The target, a transcriptional regulator: MCCLLDALSETQGEWRHGYDLMKATGLLSGTLYPLLMRMTEQGLVEAEWREPAQPGRPARHAYRLTSAGTALARDLAGSAPGQPFKGALA

The starting antibody Fv: VH: EVQLQESGAELVRPGTSVKMSCKAAGYTFDNDIIGWVKQRPGHGLEWIGDIFLPDGSTNYNEKFKGKATLTADTSSSTAYMQLSSLTSEDSALYYCARGDFDSLGIFEYWGQGTLVTVSA VL: DIVMTQSPASLSASVGETVTITCRASENINNLLTWYQQKQGKSPQLLVYNAKYLYEGVPSRFSGSGSGTQFSLKINSLQPEDFGSYYCQHLYFYPKTFGTGTKLEIK

In silico complex, binder last:
């Protein structure tokens, strides 16, 4: 959970695909996608359909922190070393 | 052109197991996901589960946990499904389908189906 | 599990008619809805993804619409090759269930 927040915050609001986030976090797909959907429901992550891998293929789902998610990530990073992101997913 | 080749029809007895295969011909994408779908006459399509080829991670419909086991061999671009403890309710046509993992498992390509007939 | 219910279950129509098939989700799935066509004796084929985008090679007489829990597939000016079964599927959460299906038959 906290490693996903860290991975998303590292890219300055760039759009990230699930596969890249799996590699960055070490999470499996069965854990990653439920977490992303929950964070999206809580307004911390936004998702968008973007360019396909190749012309003619379906668009790919991409993710980034919202303004709220970014602010929370900065607050947690500034307030306590090693304290994971929590509470926002209640 | 991408083609999925499924293994041939199976005639099997109740209580046994069957393992079917789904091989991608042509080329594979680094981030493929392979899904499995059951179809009985008059019953439409049922999603069984999927497997992410690069890491072998699986997601199952709870209805099929304990019934179906999904595995893969990424070096040969082949996915497998084993059905255990077969009953007549398992008689069906079983499709494999493939898509881009980052497209959330939209099934772009489908195999021809493997017919499984469970008969005493 | 999210239950996907299609309406009608079967539909008879003539070549040249326009038909609409609906799909209702028991929970909000945003726009994460796909449509598949299955012609008699063939494997399913992708028609529409993300509720409204046509897959490569799908004729423009097909159109998808909707969001949230209510979705539609419209087929303008039916052609002989359009008869068969249609299924929606959501991609919002596991299990990624299919709709109950709609069989489109020639009148």
């Amino acid at each position: 959970m906290c490693c996903l927040l860290d991975a998303l915050s590292e890219t300055q609001g760039e759009w990230r695909h699930g596969y890249d986030l799996m590699k960055a976090t070490g999470l499996l797909s069965g854990t990653l996608y439920p977490l992303l959907m929950r964070m999206t429901e809580q307004g911390l992550v936004e998702a968008e359909w973007r360019e396909p891998a190749q012309p003619g293929r379906p668009a790919r789902h991409a993710y980034r922190l919202t303004s709220a998610g970014t602010a929370l990530a900065r607050d947690l990073a500034g307030s306590a070393p090693g304290q994971p992101f929590k509470g926002a997913l209640a | 052109e991408v083609q999925l080749q499924e293994s041939g029809a199976e005639l099997v007895r109740p209580g046994t197991s069957v393992k079917m295969s789904c091989k991608a011909a042509g080329y594979t994408f680094d981030n493929d996901i392979i899904g499995w779908v059951k179809q009985r006459p008059g019953h439409g399509l049922e999603w069984i589960g999927d497997i992410f080829l690069p890491d072998g991670s699986t997601n199952y419909n709870e209805k099929f946990k304990g019934k179906a086991t999904l595995t893969a061999d990424t070096s040969s671009s082949t996915a497998y499904m084993q059905l255990s403890s077969l009953t007549s309710e398992d008689s069906a046509l079983y499709y494999c389908a493939r898509g881009d993992f980052d497209s959330l498992g939209i099934f772009e390509y489908w195999g021809q189906g493997t017919l499984v007939t469970v008969s005493a | 599990d999210i239950v996907m219910t299609q309406s009608p279950a079967s539909l008879s129509a003539s070549v040249g008619e326009t038909v609409t098939i609906t799909c209702r989700a028991s929970e909000n799935i945003n726009n994460l809805l796909t449509w598949y066509q299955q012609k008699q004796g063939k494997s399913p084929q992708l028609l529409v993804y993300n509720a409204k985008y046509l897959y490569e090679g799908v004729p423009s007489r097909f159109s998808g619409s909707g969001s949230g829990t209510q979705f539609s597939l419209k087929i303008n000016s039916l052609q002989p090759e359009d008869f068969g079964s249609y299924y929606c599927q959501h991609l919002y959460f596991y299990p990624k269930t299919f709709g109950t299906g709609t069989k489109l038959e020639i009148k």

The site takes in a helical face bearing Tyr19, Met22, Ser29, Tyr33, Pro34, Met37 and Glu41, the strand residues Trp49, Arg60 and His61, and a loop running from Ala53 to Ala59. Antibody residues always carry VH or VL and are numbered sequentially along each chain; all others are the target's. Every structure and binding effect here is computed, and none is measured.

Is the VH S57D + E108D mutant predicted to be the better binder? Yes, it is predicted better, and it becomes the parent sequence. In CDR-H2, VH Ser57 hydrogen-bonds to Ser29; aspartate keeps that bond, adds another to the Gly30 backbone and rests against Leu28. In CDR-H3, the shorter VH Asp108 preserves the glutamate's salt bridge to Arg57 and its contact with Pro58. Nearby, VH Arg98 now meets Arg57 and VL Tyr55 bonds to the Gly56 backbone. A closer fit at either end of the site could explain the gain, but we cannot divide the credit.

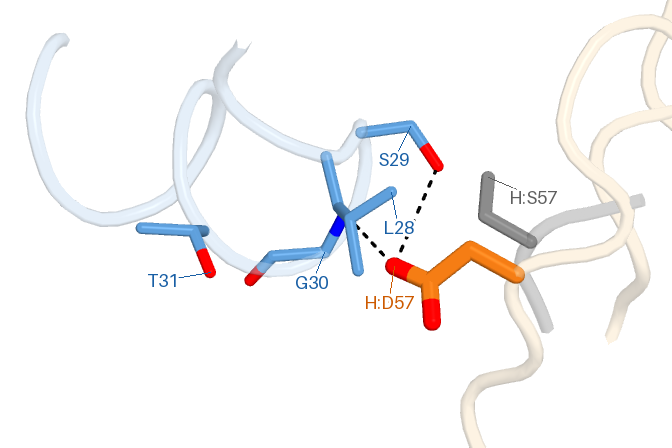
VH S57D beside Leu28, Ser29, Gly30 and Thr31, with the old side chain gray, the new one orange and the target's residues blue. Only one of the repeated predictions is pictured each time, with dashes for its possible hydrogen bonds; the text follows the consensus of the predictions, so the two can differ.

Would the VL Y49R mutant bind better or worse than the parent sequence? Far worse, by prediction. The framework residue VL Tyr49 lies against Pro58 and Ala59 and hydrogen-bonds to the Ala59 backbone. The mutant yields no reliable model of the complex, so we can only infer that a flexible, charged chain is a poor substitute for a flat ring against proline.

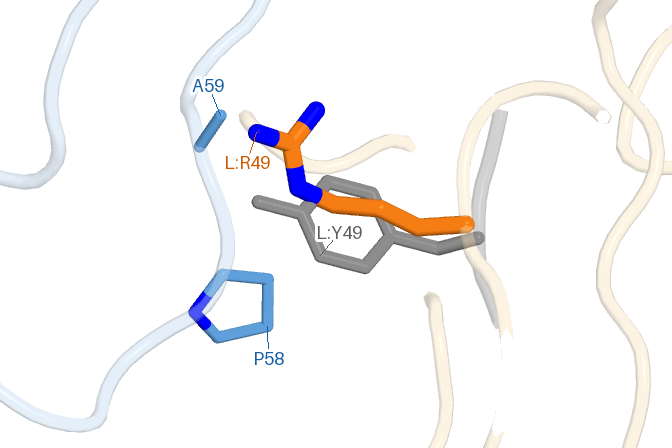
VL Y49R with the target's Pro58 and Ala59.

Should VH D32K be avoided? Yes, predicted binding drops. VH Asp32, in CDR-H1, forms a salt bridge with Arg57, whereas lysine finds no stable partner. The bond from VH Asp57 to Ser29 and the contact of VH Asp100 with Arg60 also go. Placing a positive charge near Arg57 plausibly turns attraction into repulsion.

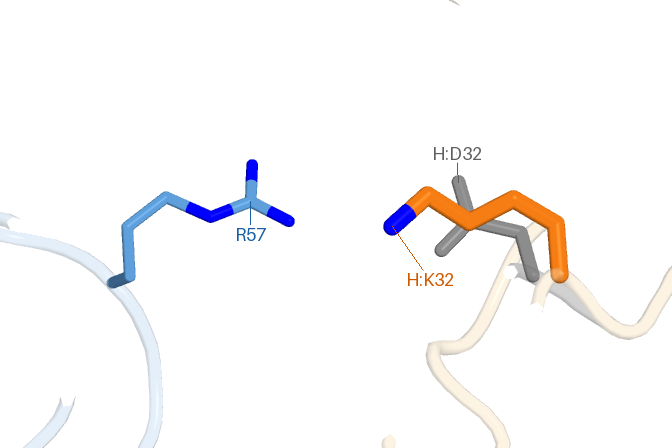
VH D32K with the target's Arg57.

Is VH D32Y + S103P predicted to improve binding? No, it is predicted far worse, and its placement on the target is uncertain. Tyrosine gives up the charge that pairs with Arg57. In CDR-H3, VH Ser103 hydrogen-bonds to the backbone of Pro58 and Ala59, and proline has neither a hydroxyl nor a backbone NH to offer. Either mutation, or both, could be responsible.

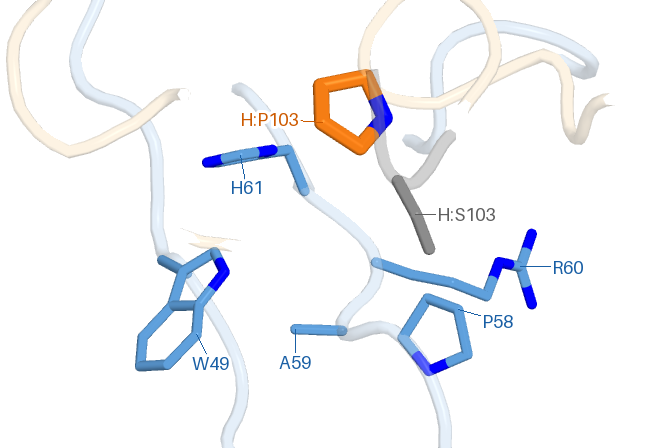
VH S103P among Trp49, Pro58, Ala59, Arg60 and His61.

Would VH D32Y + VL Y49V bind better or worse? Worse than the parent sequence, in the model. VH Tyr32 still reaches Arg57, but a hydrogen bond replaces the salt bridge. VL Val49 loses the tyrosine's hold on Pro58 and Ala59, presumably because it is too short. A new salt bridge from VH Asp102 to Arg60 does not make up the difference, and we cannot say which mutation costs more.

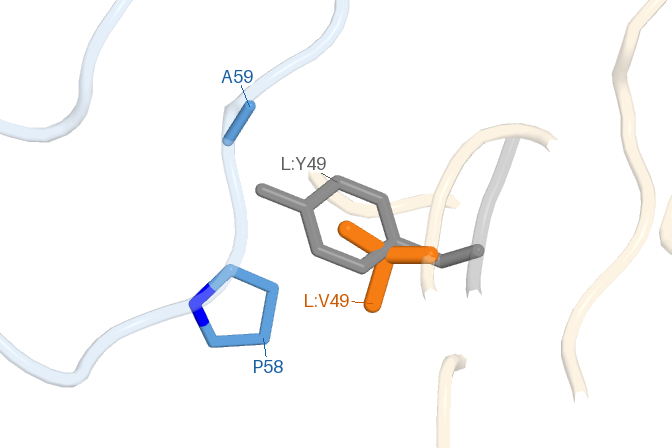
VL Y49V with the target's Pro58 and Ala59.

Should we avoid VH G99R? Yes, computed binding falls. VH Gly99, in CDR-H3, only grazes Arg57, and the arginine makes no lasting contact of its own. Its neighbours rearrange: VH Asp100 leaves Arg60 for Arg57 and Pro58, and VH Asp102 loses His17. Glycine's small size or flexibility may be what lets this loop settle.

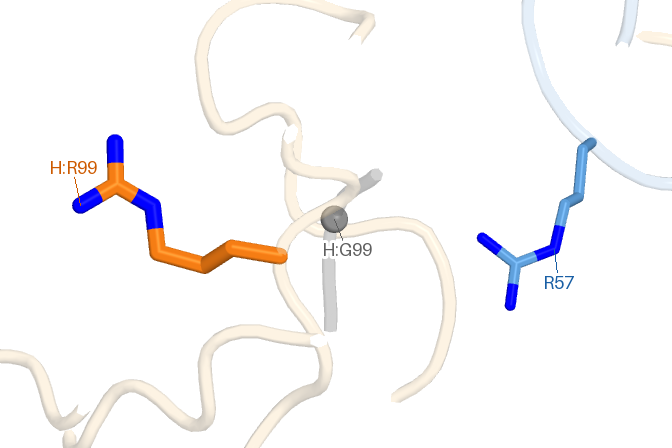
VH G99R with the target's Arg57.

Is the VH F101S + S103P mutant predicted to be the better binder? No, far worse, with no dependable bound structure. In the parent sequence, VH Phe101 nestles among Gly18, Tyr19, Met22, Ser29 and Leu32, a largely nonpolar space that serine is too small to fill. Proline again removes the hydrogen bonding of VH Ser103. Both mutants containing it fare very badly, though each has another likely culprit.

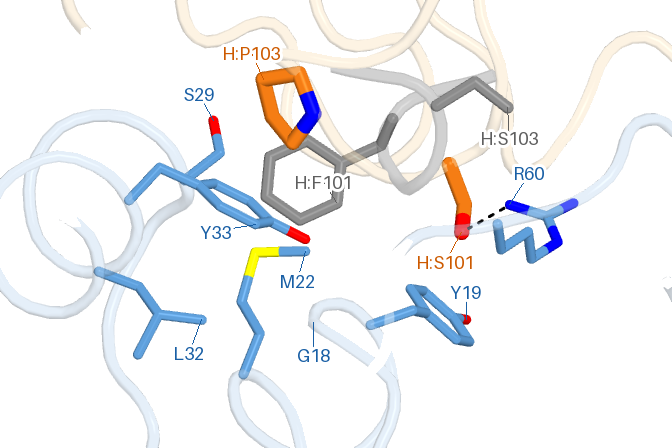
VH F101S + S103P with Gly18, Tyr19, Met22, Ser29, Leu32, Tyr33 and Arg60.

Would VH G99L + VL Y94R bind better or worse than the parent sequence? The prediction is far worse, and the complex cannot be modelled with confidence. Leucine puts bulk where VH Gly99 has none, as arginine did. In CDR-L3, VL Tyr94 lies against Tyr33 and Pro34, ring-shaped partners that probably suit an aromatic side chain better than a charged one. The two effects cannot be separated.

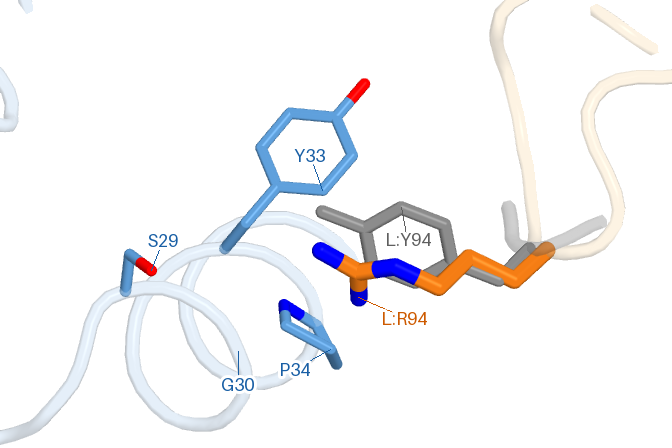
VL Y94R, with the mutant laid onto the earlier design's pose, near Ser29, Gly30, Tyr33 and Pro34.

Should VH D30E be avoided? Not necessarily; it is predicted to be neutral, and the parent sequence stays. This CDR-H1 residue only brushes Tyr19, whether aspartate or glutamate. At the rim of the interface, a longer side chain with the same charge seems to matter little.

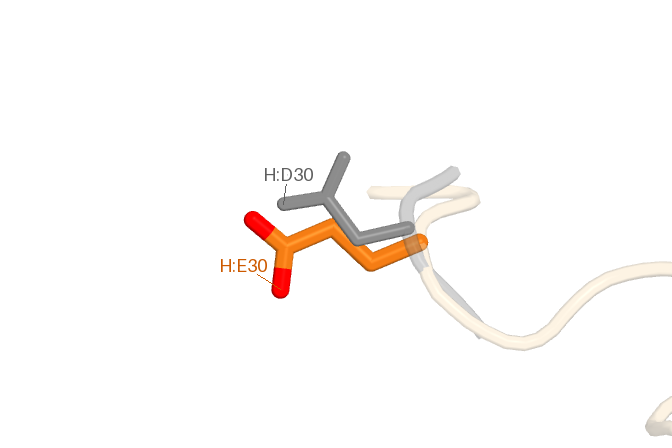
VH D30E, with no target residue close enough to be drawn.

Is VH R98Y + VL Y55N predicted to bind better? No, it is predicted comparable. VH Arg98 sits against Arg57 despite their like charges, and tyrosine keeps the contact without the repulsion. But in CDR-L2, VL Tyr55 covers Gly56, Arg57 and Pro58 and bonds to the Gly56 backbone, while asparagine hardly reaches Gly56. The VH Asp32 salt bridge also goes, as VH Tyr109 meets Arg57 and VH Phe29 meets Gln54. Gains and losses may cancel, and neither mutation is kept.

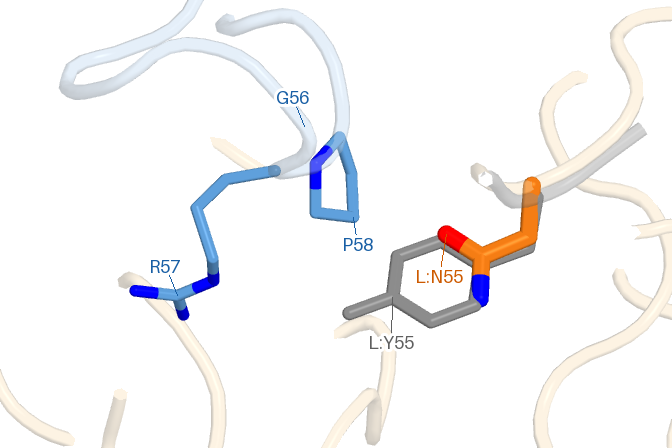
VL Y55N with the target's Gly56, Arg57 and Pro58.

Would VH D55Q + I106Y bind better or worse? Worse, as computed, and without a trustworthy pose. VH Asp55, in CDR-H2, only skims Met22, Leu28 and Ser29, and glutamine removes its charge. VH Ile106, in CDR-H3, rests on Pro58, where a larger tyrosine might crowd the target's loop. That remains a guess, since neither mutation is seen alone.

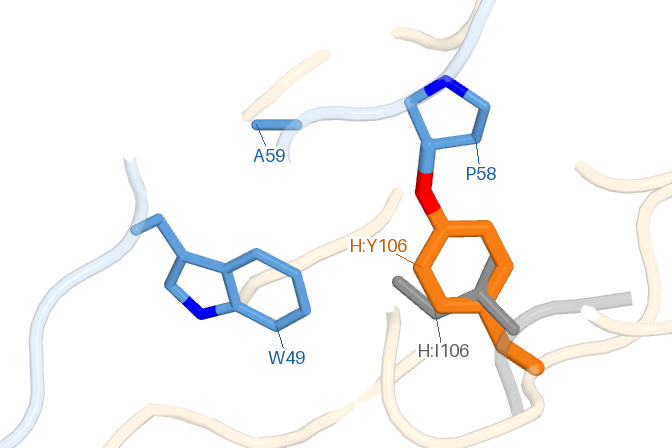
VH I106Y with the target's Trp49, Pro58 and Ala59.

Should we avoid VH P54V? Not necessarily; modelled binding is about the same. VH Pro54, in CDR-H2, lies at the edge of Tyr19, and valine makes fuller contact with the ring. That added contact brings no evident benefit, so the proline stays.

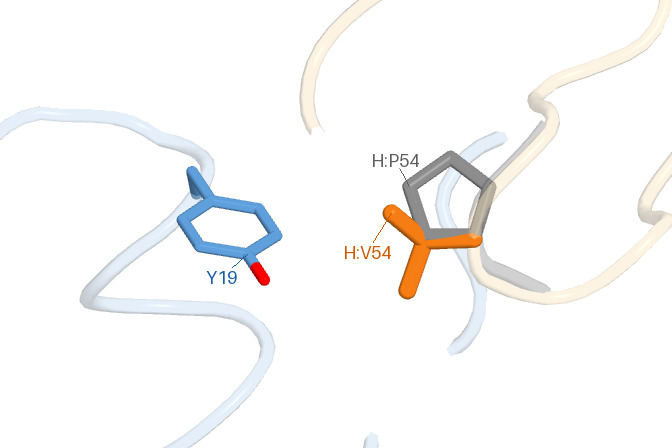
VH P54V with the target's Tyr19.

Is the VH R98Y + D100G mutant predicted to be the better binder? No, the two are predicted comparable, and the parent sequence is retained. VH Tyr98 again lies against Arg57, joined by VH Tyr109. Glycine gives up the contact of VH Asp100 with Arg60, and VL Tyr55 loses its bond to Gly56. Relieving the like-charge pairing has now twice brought no net gain, although a companion mutation could mask a benefit each time.

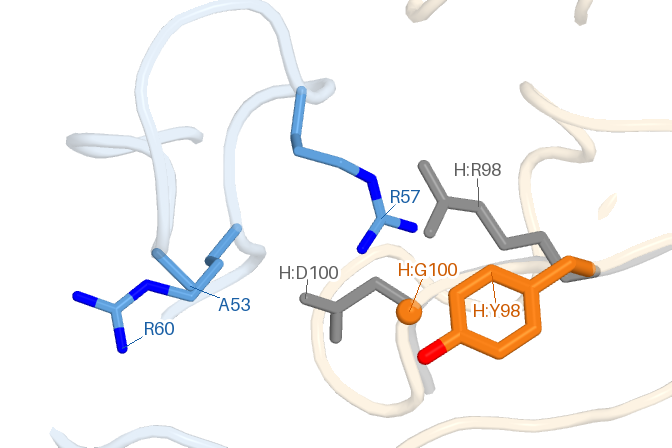
VH D100G + R98Y with the target's Ala53, Arg57 and Arg60.

Would VH N31L bind better or worse than the parent sequence? Far better, by prediction, and this mutant becomes the parent sequence. Both asparagine and leucine at this CDR-H1 position lie against Tyr19, so the partner is unchanged and the difference probably lies in the chemistry. Burying a polar amide costs it its bonds to water, whereas leucine gains by covering an aromatic ring. The improvement comes even though VH Asp100 loses contact with Arg60.

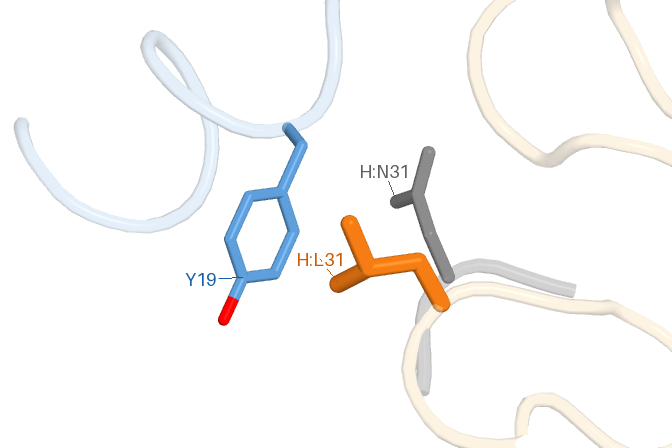
VH N31L with the target's Tyr19.

Should VL N50D be avoided? Yes, predicted binding drops sharply. VL Asn50, in CDR-L2, rests on Trp49 and hydrogen-bonds to it, and aspartate does both too. Elsewhere, bonds to Ser29 merely shift toward VH Asp55. The contacts do not explain so large a loss; one possibility is the cost of partly burying a negative charge against tryptophan.

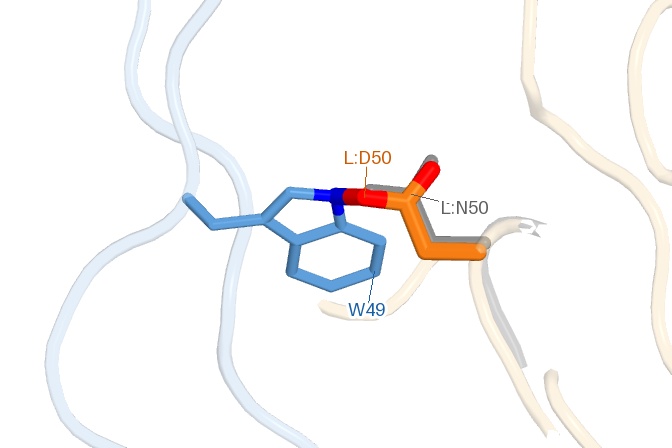
VL N50D with the target's Trp49.

Is VL Y92F + F93D predicted to bind better? Yes, it is predicted better, and both CDR-L3 mutations pass into the parent sequence. VL Tyr92 touches Met37 and hydrogen-bonds to Glu41; phenylalanine gives up the bond and lies against both. VL Phe93 contacts Pro34, Met37 and Arg38, while aspartate only grazes Pro34. With contacts mostly lost, the gain is hard to explain. Longer-range attraction between VL Asp93 and Arg38 might help, but no salt bridge is seen, and neither mutation can claim the credit alone.

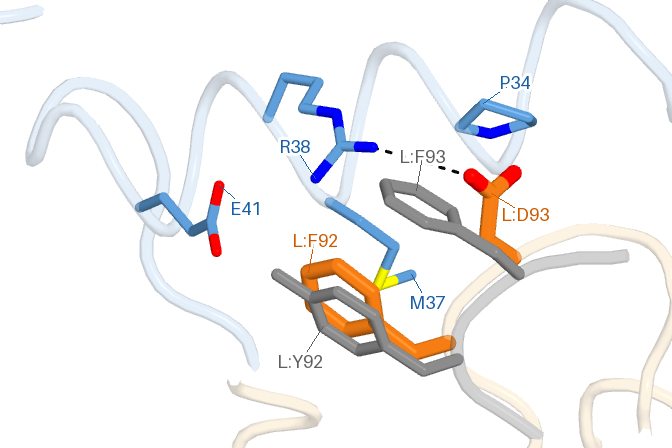
VL Y92F + F93D with Pro34, Met37, Arg38 and Glu41.

Would VH D57S bind better or worse than the parent sequence? Neither; it is predicted about the same, so the aspartate stays. Restoring serine keeps the contact with Leu28 but loses the hydrogen bond to Ser29, while VH Phe52 picks up Met22. In this background the aspartate looks dispensable. That hints that VH E108D mattered more in their joint gain, though other mutations have intervened.

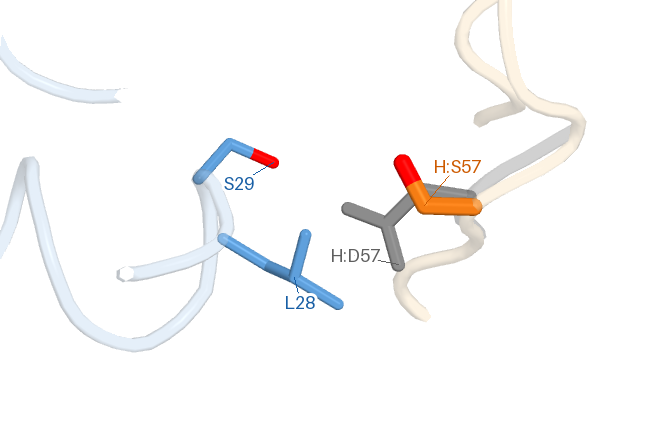
VH D57S with the target's Leu28 and Ser29.

The best design overall carries VH N31L + S57D + E108D and VL Y92F + F93D. It is predicted to bind far better than the starting antibody, with a confidently modelled interface.

Its sequence: VH: EVQLQESGAELVRPGTSVKMSCKAAGYTFDLDIIGWVKQRPGHGLEWIGDIFLPDGDTNYNEKFKGKATLTADTSSSTAYMQLSSLTSEDSALYYCARGDFDSLGIFDYWGQGTLVTVSA VL: DIVMTQSPASLSASVGETVTITCRASENINNLLTWYQQKQGKSPQLLVYNAKYLYEGVPSRFSGSGSGTQFSLKINSLQPEDFGSYYCQHLFDYPKTFGTGTKLEIK

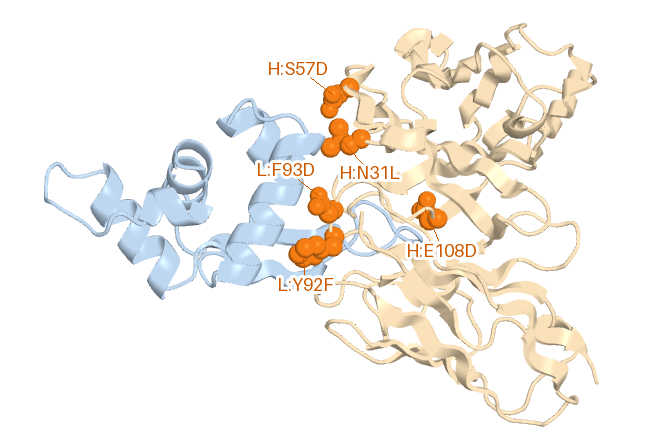
The whole final complex, with the target pale blue, the antibody pale orange and the side chains that differ from the start as orange spheres.

So what does this target want from a binder? The predictions favor nonpolar cover for Tyr19, and leucine at VH 31 is the clearest single gain. CDR-H3 carries the centre of the modelled interface: aromatic VH Phe101 among Tyr19, Met22 and Tyr33, acidic VH Asp102 at Arg60, VH Ser103 bonding to the Ala59 backbone, and aliphatic VH Leu104 and VH Ile106 against Trp49.

Around Arg57, the predictions favor aspartates at VH 32 and VH 108, with glycine kept at VH 99. They also favor tyrosine at VL 49 against Pro58 and Ala59, neutral asparagine at VL 50 against Trp49, and VL Phe92 paired with VL Asp93 near Met37. VH 30, VH 54 and VH 57 tolerate the modest changes tried.

They argue against a positive charge at VH 32, VH 99 or VL 49, and against a negative one at VL 50. On the weaker evidence of paired mutations, they also discourage proline at VH 103, extra bulk at VH 106, and giving up the rings of VH Phe101 and VL Tyr94.